The target was a type II toxin-antitoxin system HicB family antitoxin from Chloroflexota, possibly a single domain of it.

Target sequence: MKLYNIRLNLEWDEASQTYSVTSPDVPEMFTFGRNLAEIQRNVQEAVELLLEVLDERGETRPVALQPFESTELMLPVPA

Starting nanobody, numbered sequentially along the chain: QVQLVESGGGLVQAGGSLRLSCAASGITISNAIVGWYRQAPGKERELVAGIAIFIDVTYYADSVKGRFTISRDNAKNTVYLQMNSLKPEDTAVYYCAAIVRDNPRSFYWGQGTQVTVSS

Co-folded model of the target and the binder:
């Protein structure tokens, strides 16, 4: 399985009841989500769009957005 | 044809204020996710502030919290960055970028506007 492994910074926005989502590994990325499933989907969407633009312009991908293979995942589980 | 145009940059003394504008054409920003980024010479581009307009979610980098405010005017199709208490470290080219959720989806960048903060 080829994956991207990026760190996410989640910050709760009280007014909208939604997390803002950024990444130190993908400085161009900004998205949002109300829960982990929505965050994962929206992050995937934002990363895919960014990669398309970078590839079209011939720009270098960030190191974190160069795919690697793994048979292990770290999954956050709510307490 | 989609275009993002930044304006409002310039030279200002430390402690001063500037308001940047990101005017969009060819798209409607009310369904967009917009970010303000900056890049100083010899440094990587960094996200400074962001807004997911249709749900009003905002983000600020720690280095600018309490000093910068992102806002929008949907009628003018424009996003703003109000920059107060400016420091020499804020000197950079500032860019806006947008993900537009219209069909087809796309990621757009502006040309940038220079901000220079003198001591």
């Amino acid at each position: 399985m080829k994956l991207y492994n990026i760190r996410l910074n989640l910050e709760w926005d009280e007014a909208s009841q939604t997390y803002s989502v950024t990444s130190p590994d993908v400085p161009e990325m900004f998205t949002f989500g109300r829960n982990l499933a929505e965050i994962q989907r929206n992050v995937q969407e934002a990363v895919e769009l960014l990669l398309e633009v970078l590839d079209e312009r011939g720009e270098t991908r960030p190191v974190a957005l160069q795919p690697f293979e793994s048979t292990e995942l770290m999954l956050p589980v709510p307490a | 044809q989609v275009q993002l145009v930044e304006s409002g940059g310039g030279l200002v003394q430390a402690g001063g204020s500037l308001r940047l504008s990101c005017a969009a054409s060819g798209i409607t920003i009310s369904n967009a996710i917009v970010g303000w980024y900056r890049q100083a010479p010899g440094k990587e581009r960094e996200l400074v502030a962001g807004i997911a307009i249709f749900i009003d979610v905002t983000y600020y980098a720690d280095s600018v919290k309490g000093r910068f405010t992102i806002s929008r005017d949907n009628a003018k199709n424009t996003v703003y960055l109000q920059m107060n208490s400016l420091k020499p470290e804020d000197t950079a080219v500032y860019y806006c970028a947008a993900i537009v959720r219209d069909n087809p989806r796309s990621f757009y960048w502006g040309q940038g506007t220079q901000v220079t903060v003198s001591s």

Every structure and binding outcome described here was a prediction from a modeled complex, and none was measured.

The first design put threonine in place of the nanobody's Ile33 and glycine in place of its Asp56. Ile33, in CDR1, lay against the target's Phe30 and Phe32, while Asp56, in CDR2, only grazed the target's Asp13 and Ser16. Predicted affinity was essentially unchanged, so the starting nanobody remained the incumbent, the design to beat. Thr33 kept only the contact with Phe30, but the binder's Val57 took over some packing on Phe32, which may have compensated.

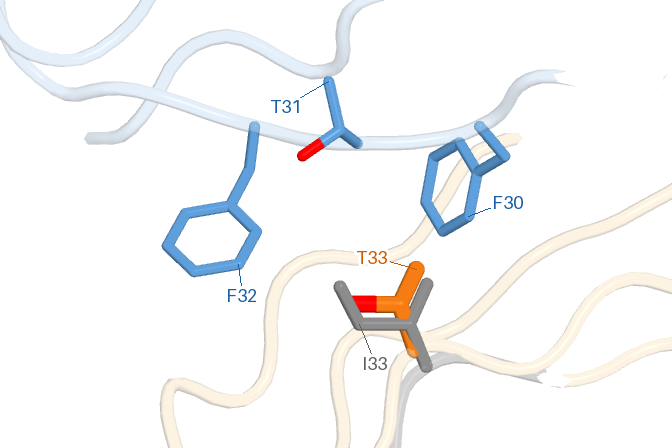
Threonine in place of Ile33 near the target's Phe30, Thr31 and Phe32, with the old side chain gray, the new one orange and target residues blue. These views use one predicted model apiece and draw its polar contacts as dashes; the text counts only contacts that most of the models share.

The next design had asparagine in place of Ile33, alanine in place of Val57, phenylalanine in place of Tyr59 and tyrosine in place of Arg101. Ile33 covered the target's Phe30 and Phe32. In CDR2, Val57 rested on the target's Thr18 and Ser20, and Tyr59 on Thr22 and Phe30. Arg101, in CDR3, hardly reached Phe32 and Glu45. This was a better predicted binder and became the incumbent. Asn33 hydrogen-bonded to the backbone of Phe30, Ala57 met Phe32, Phe59 lay on Ser20 and Thr22, and Tyr101 settled against the helical Glu45 and Leu49. The added hydrogen bonding and helix packing plausibly outweighed contacts lost by the binder's Phe54, Ile55 and Ile99, though no single mutation could be credited.

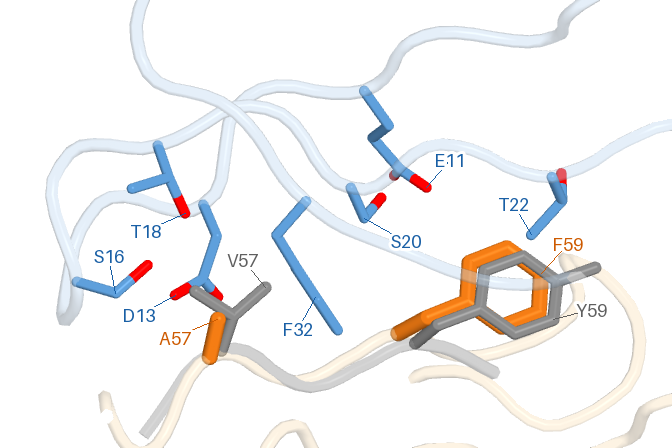
Alanine in place of Val57 and phenylalanine in place of Tyr59, near the target's Thr18, Ser20, Thr22 and Phe32.

Tryptophan was then tried in place of both Val34 and Ala57, with leucine in place of both Ile55 and Phe59. Val34 and Ile55 were marginal to the interface, whereas Ala57 touched the target's Phe32 and Phe59 its Ser20 and Thr22. Predicted affinity was far lower, and the nanobody could not be placed reliably. Two bulky indole rings may have been too much to accommodate, one of them where a methyl group already reached the target.

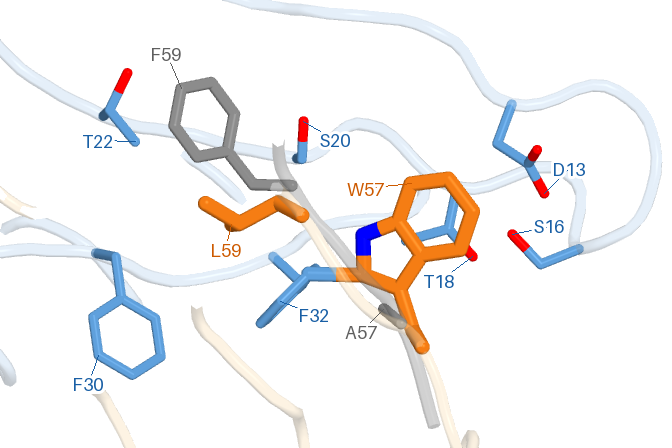
Tryptophan in place of Ala57 and leucine in place of Phe59, near the target's Thr18, Ser20, Thr22 and Phe32.

A single mutation followed, histidine in place of Thr58, a CDR2 residue that only brushed the target's Asp13, Ser20 and Phe32. It was expected to hurt, and the binding geometry became uncertain. Such faint contacts did not explain the loss, although threonine favors extended backbones and may have supported its neighbors.

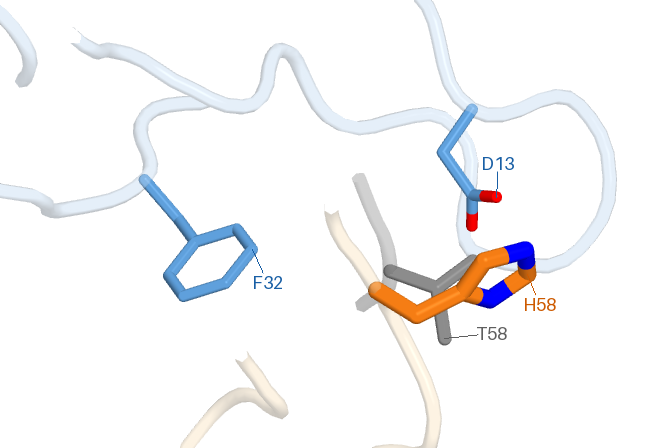
Histidine in place of Thr58, with the target's Asp13 and Phe32.

Another design carried glutamate in place of Arg105. This CDR3 arginine leaned on the target's Leu49 and formed a salt bridge with Glu52. The mutation was predicted to destabilize the complex severely, leaving no dependable binding mode. Reversing the charge beside a glutamate-rich helix probably turned attraction into repulsion.

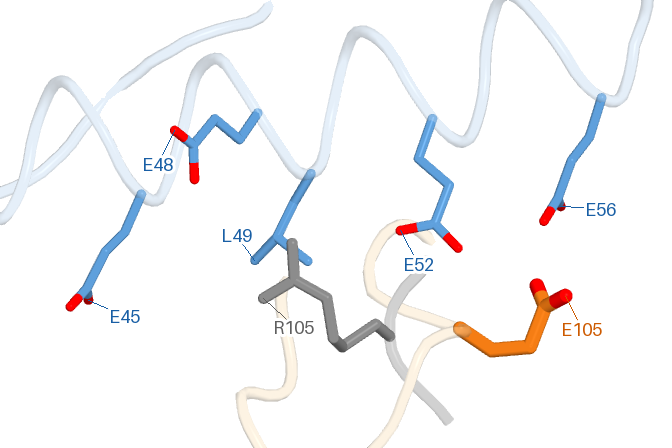
Glutamate in place of Arg105, facing the target's Glu45, Glu48, Leu49, Glu52 and Glu56.

Next came tryptophan in place of Ile99, a CDR3 residue that packed only against the target's Leu49. Predicted affinity was much higher, and this design became the incumbent. Trp99 reached Glu28, Met29 and Phe30 in a target loop as well as Ala46, Leu49 and Leu50 in the helix. The broad indole apparently filled a largely hydrophobic space that isoleucine could not span, more than repaying a hydrogen bond lost between the binder's Tyr37 and the target's Pro27 backbone.

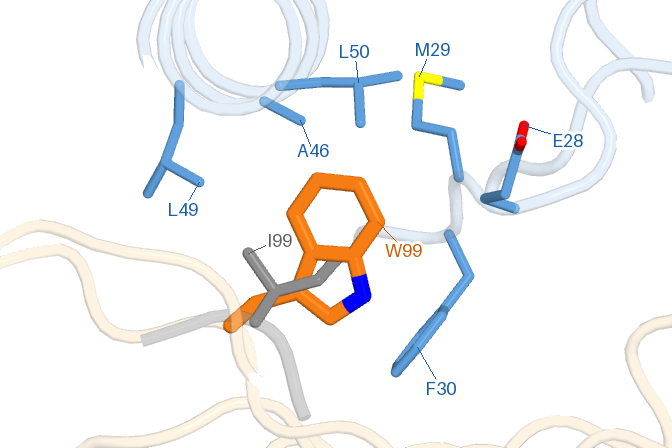
Tryptophan in place of Ile99, among the target's Glu28, Met29, Phe30, Ala46, Leu49 and Leu50.

Glycine in place of Ser106 removed a CDR3 side chain that skimmed the target's Leu49, Val53 and Arg57. The design was level with the incumbent by the score and was not kept. Gly106 stayed faintly in touch with Leu49, and the binder's Phe107 picked up the target's Glu28. The serine seemed to have contributed little.

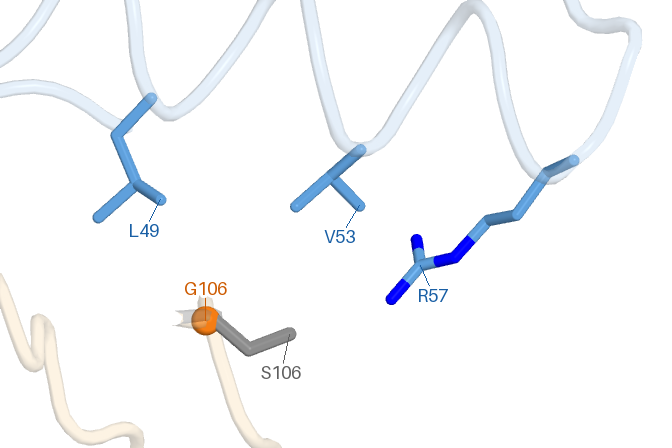
Glycine in place of Ser106, near the target's Leu49, Val53 and Arg57.

The following design had histidine in place of Tyr101, whose ring lay across the target's Glu45, Ala46 and Leu49. It was a far poorer predicted binder. His101 gained a hydrogen bond to Glu45 and still touched Leu49, but lost Ala46. The smaller, more polar ring presumably covered the helix less well, and a hydrogen bond that competes with water is often weak compensation for lost packing.

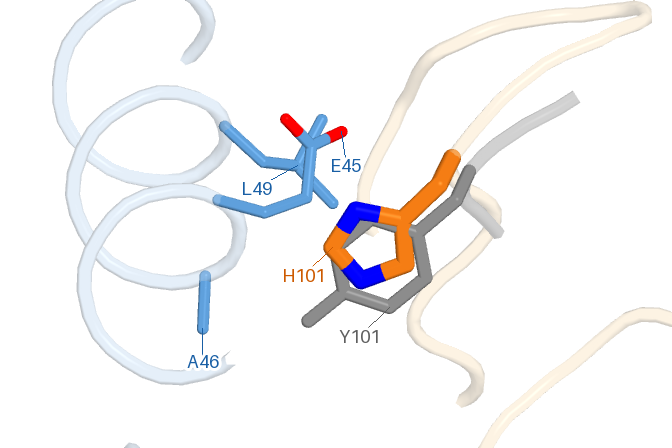
Histidine in place of Tyr101, against the target's Glu45, Ala46 and Leu49.

Valine in place of Ile53 shortened a CDR2 residue that had no consistent contact with the target. This was expected neither to help nor to hurt, and the incumbent stayed. Val53 was equally detached, which probably explained the indifference.

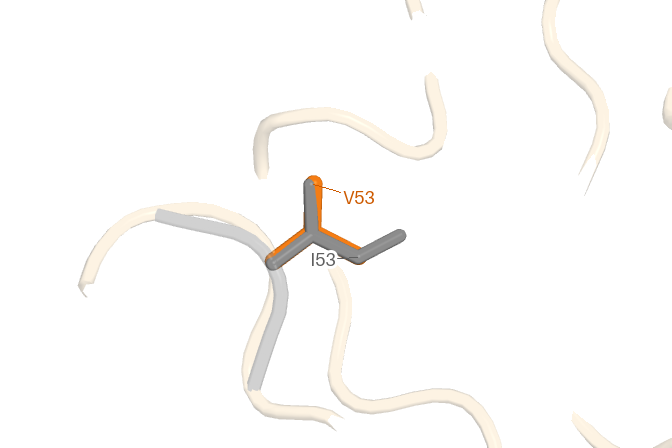
Valine in place of Ile53, with no target residue near enough to show.

One design paired leucine in place of Asn33 with phenylalanine in place of Trp99. Asn33 at this stage touched the target's Phe30, and Trp99 bridged the loop and helix. Predicted affinity held about steady, and the pair was not adopted. Phe99 retained only Phe30 and Leu50, while Leu33 spread over Phe30, Thr31 and Phe32. A gain at one position may have offset a loss at the other.

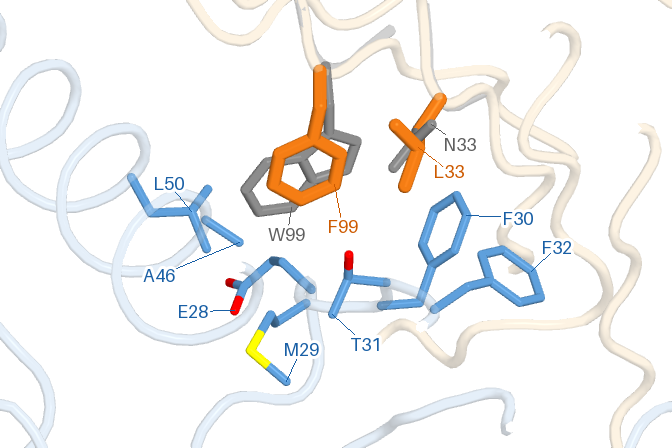
Phenylalanine in place of Trp99 and leucine in place of Asn33, around the target's Phe30, Thr31, Phe32 and Leu50.

The next combination was threonine in place of Asn33, asparagine in place of Ile55, and glutamate in place of both Arg105 and Tyr108. Asn33 touched the target's Phe30 and Arg105 paired with its Glu52, while Ile55 made only glancing contact and Tyr108 none that persisted. The design was greatly inferior by the score and yielded no trustworthy complex. Glu105 had been damaging alone, and a second new negative charge may have added to the repulsion.

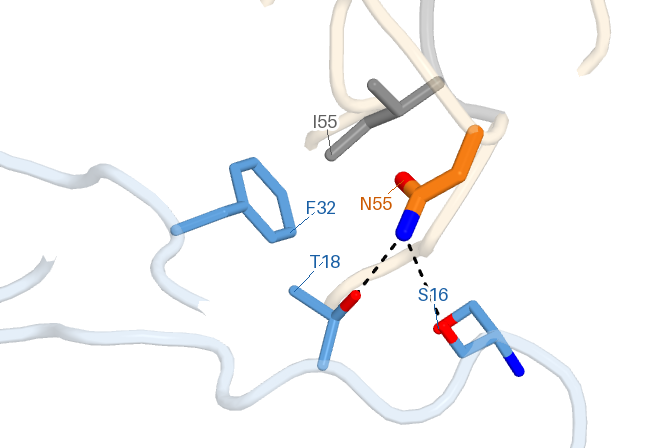
Asparagine in place of Ile55, near the target's Ser16, Thr18 and Phe32.

Tyrosine was then restored in place of Phe59, together with leucine in place of Phe107 in CDR3. Phe59 lay on the target's Ser20, Thr22 and Phe32, and Phe107 touched Leu50 while its backbone hydrogen-bonded to Arg57. The pair was predicted to stabilize the complex and was carried into a new incumbent. Tyr59 kept the same partners, Leu107 shifted to Val53 with the backbone bond intact, and the binder's Ala57 gained the target's Thr18. A hydroxyl may have suited the polar strand surface, or leucine may have fitted the helix better, but the two effects were not separated.

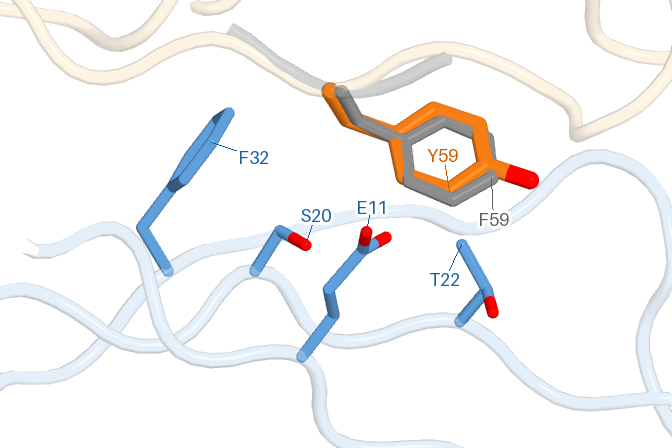
Tyrosine in place of Phe59, with the target's Glu11, Ser20, Thr22 and Phe32.

Another design introduced serine in place of Gly35, tyrosine in place of both Gly50 and Asp56, and glycine in place of Tyr59. Both glycines sat just within reach of the target's Phe30, Asp56 grazed Ser16, and Tyr59 covered Ser20, Thr22 and Phe32. Predicted affinity was much lower, with no convincing placement of the nanobody. The glycines may have been leaving room for Phe30, and removing the ring at position 59 probably cost packing as well.

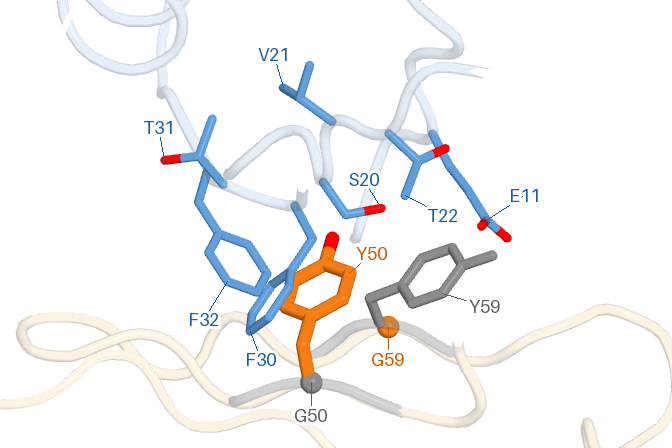
Tyrosine in place of Gly50 and glycine in place of Tyr59, overlaid on the earlier pose near the target's Ser20, Thr22, Phe30 and Phe32.

Methionine in place of Val34 altered a CDR1 residue that scarcely met the target's Phe30. The result was a comparable predicted binder, and valine was retained. Met34 remained peripheral. The binder's Tyr37 gained packing on Phe30 and its Arg45 a salt bridge to the target's Glu28, but these additions brought no clear benefit.

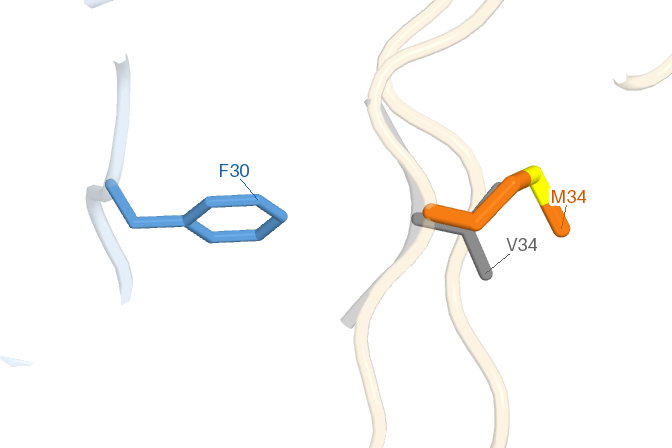
Methionine in place of Val34, near the target's Phe30.

Glycine in place of Asn33 was combined with phenylalanine in place of Tyr59. Asn33 now rested on the target's Phe30 and Phe32, and Tyr59 on Ser20, Thr22 and Phe32. These mutations were expected to hurt badly, and no reliable complex emerged. Because earlier incumbents had tolerated Phe59, the likelier cause was Gly33, which left no side chain to cover the target's rings and may have loosened CDR1.

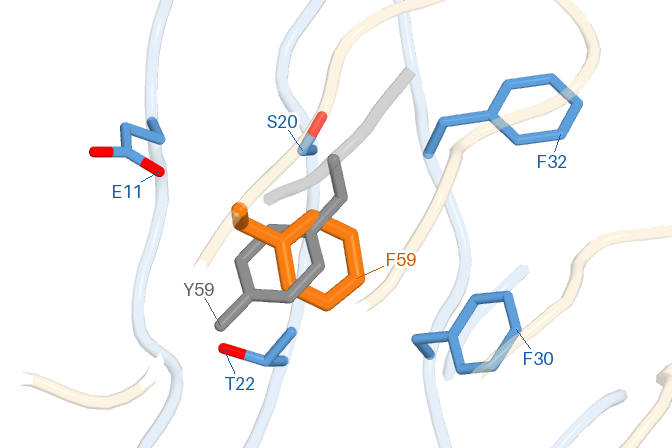
Phenylalanine in place of Tyr59, with the target's Glu11, Ser20, Thr22, Phe30 and Phe32.

Leucine then went in place of Asp56, Ala57 and Tyr101, with phenylalanine in place of Trp99. Asp56 was peripheral, Ala57 fitted against the target's Thr18 and Phe32, and the two aromatic residues shared its Ala46 and Leu49. The design was a much poorer predicted binder whose position on the target was unresolved. Shrinking both CDR3 side chains probably weakened the helix contact, and Leu57 may have crowded the strands.

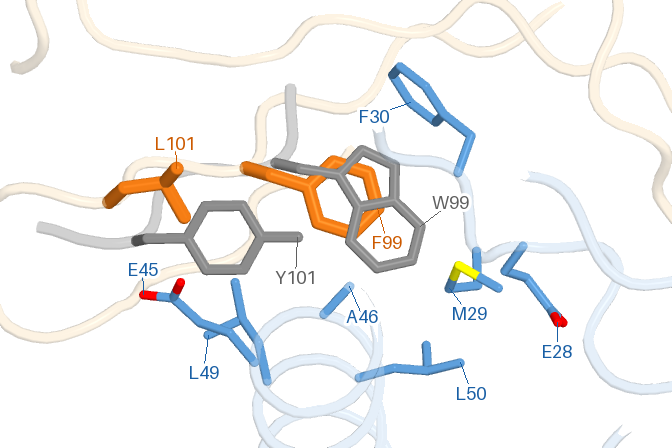
Phenylalanine in place of Trp99 and leucine in place of Tyr101, near the target's Phe30, Glu45, Ala46, Leu49 and Leu50.

A further design had isoleucine in place of both Asn33 and Trp99, glycine in place of Ser106 and tyrosine in place of Leu107. Asn33 touched the target's Phe30 and Phe32, Trp99 spanned loop and helix, Ser106 was marginal, and Leu107 met Val53 and Arg57. The mutations were predicted to destabilize the complex greatly. Ile33 traded Phe32 for Thr31, and Tyr107 spread across Glu28, Leu49, Leu50 and Val53, but Ile99 hardly reached the target. Extra packing nearby apparently could not replace the tryptophan.

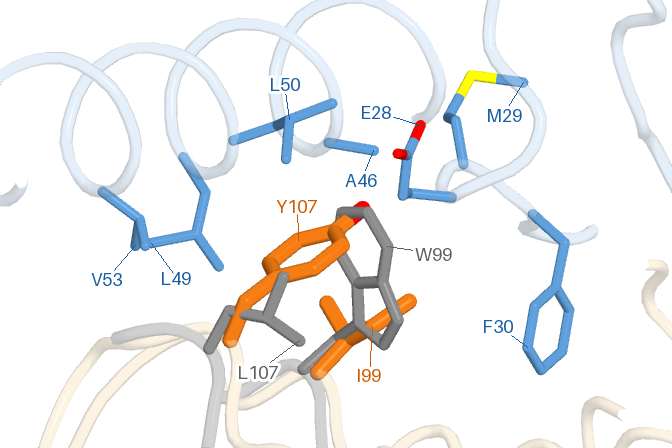
Tyrosine in place of Leu107 and isoleucine in place of Trp99, with the target's Glu28, Phe30, Leu49, Leu50 and Val53.

Glutamine in place of Gly50 and valine in place of Thr58 were tried with histidine in place of Arg105 and glutamate in place of Leu107. The first two positions lay at the fringe of the target's Phe32, while Arg105 paired with its Glu52 and Leu107 packed on its Val53. Predicted affinity was far lower, and the binding mode was in doubt. Losing the arginine's charge, putting an acid against a hydrophobic patch and enlarging position 50 could each have contributed.

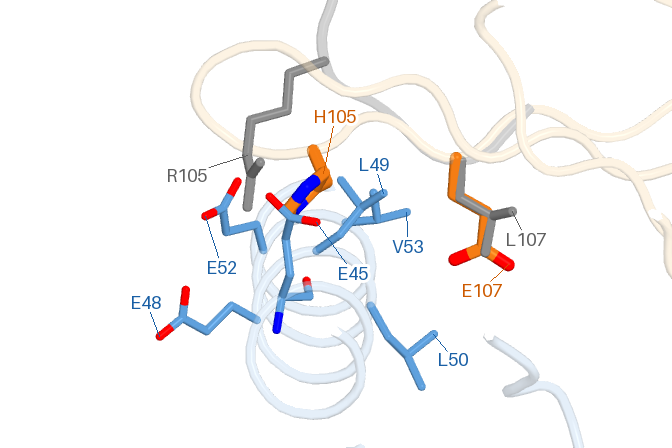
Histidine in place of Arg105 and glutamate in place of Leu107, overlaid on the earlier pose near the target's Leu49, Glu52 and Val53.

The next design carried isoleucine in place of Asn33, phenylalanine in place of both Trp99 and Tyr101, and glycine in place of Ser106. Asn33 lay on the target's Phe30 and Phe32, Trp99 joined loop to helix, Tyr101 covered Glu45, Ala46 and Leu49, and Ser106 touched little. It was inferior by the score. Phe101 preserved the tyrosine's contacts, but Phe99 held only Phe30 and Leu49, and Ile33 gave up Phe32 for Thr31. Reduced coverage at position 99 was a plausible cause, this time without enough compensation from position 33.

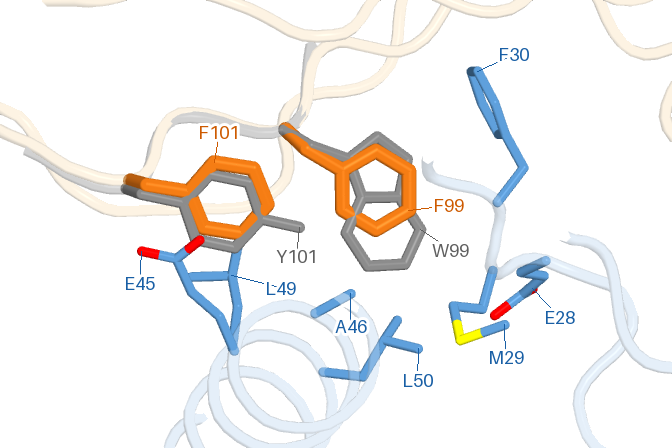
Phenylalanine in place of both Trp99 and Tyr101, among the target's Glu28, Met29, Phe30, Glu45, Ala46, Leu49 and Leu50.

The best design overall was therefore the incumbent carrying Asn33, Ala57, Trp99, Tyr101 and Leu107, with the original Tyr59 restored. It was a far better predicted binder than the starting nanobody, with a confidently modeled interface.

Its sequence was: QVQLVESGGGLVQAGGSLRLSCAASGITISNANVGWYRQAPGKERELVAGIAIFIDATYYADSVKGRFTISRDNAKNTVYLQMNSLKPEDTAVYYCAAWVYDNPRSLYWGQGTQVTVSS

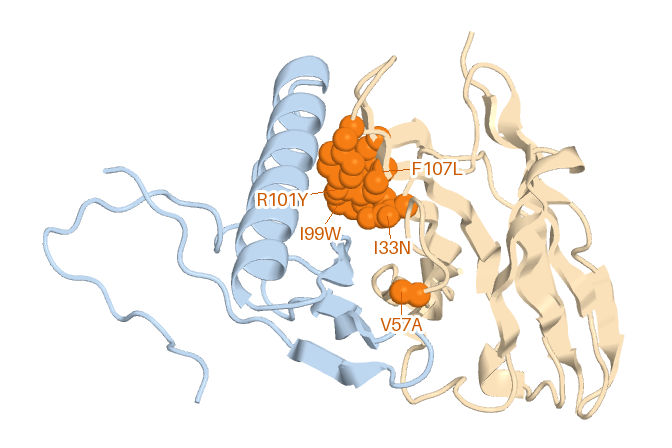
The whole final complex, with the target pale blue, the binder pale orange and side chains that differ from the start as orange spheres.

Above all, the predictions favored a large aromatic side chain at binder position 99, with tryptophan best bridging the target's Glu28 to Phe30 loop and its helix at Ala46, Leu49 and Leu50. Along that helix, they favored tyrosine at 101, a positive arginine at 105 opposite Glu52, and leucine at 107 against Val53. Over the target's Phe30 and strands, they favored asparagine or a similarly sized side chain at 33, a small residue at 57 and an aromatic ring at 59. The binder's framework completed the interface, with Tyr37 on the target's Glu28, Leu47 on Phe30 and Lys65 paired with Glu11.

The clearest things to avoid, each predicted to be harmful alone, were glutamate at 105 and histidine at 58 or 101. Glycine at 33 or 59 and bulky residues at 50 or 57 were also disfavored, though only in combination with other mutations. Modest changes at the peripheral positions 34, 53 and 106 made little predicted difference.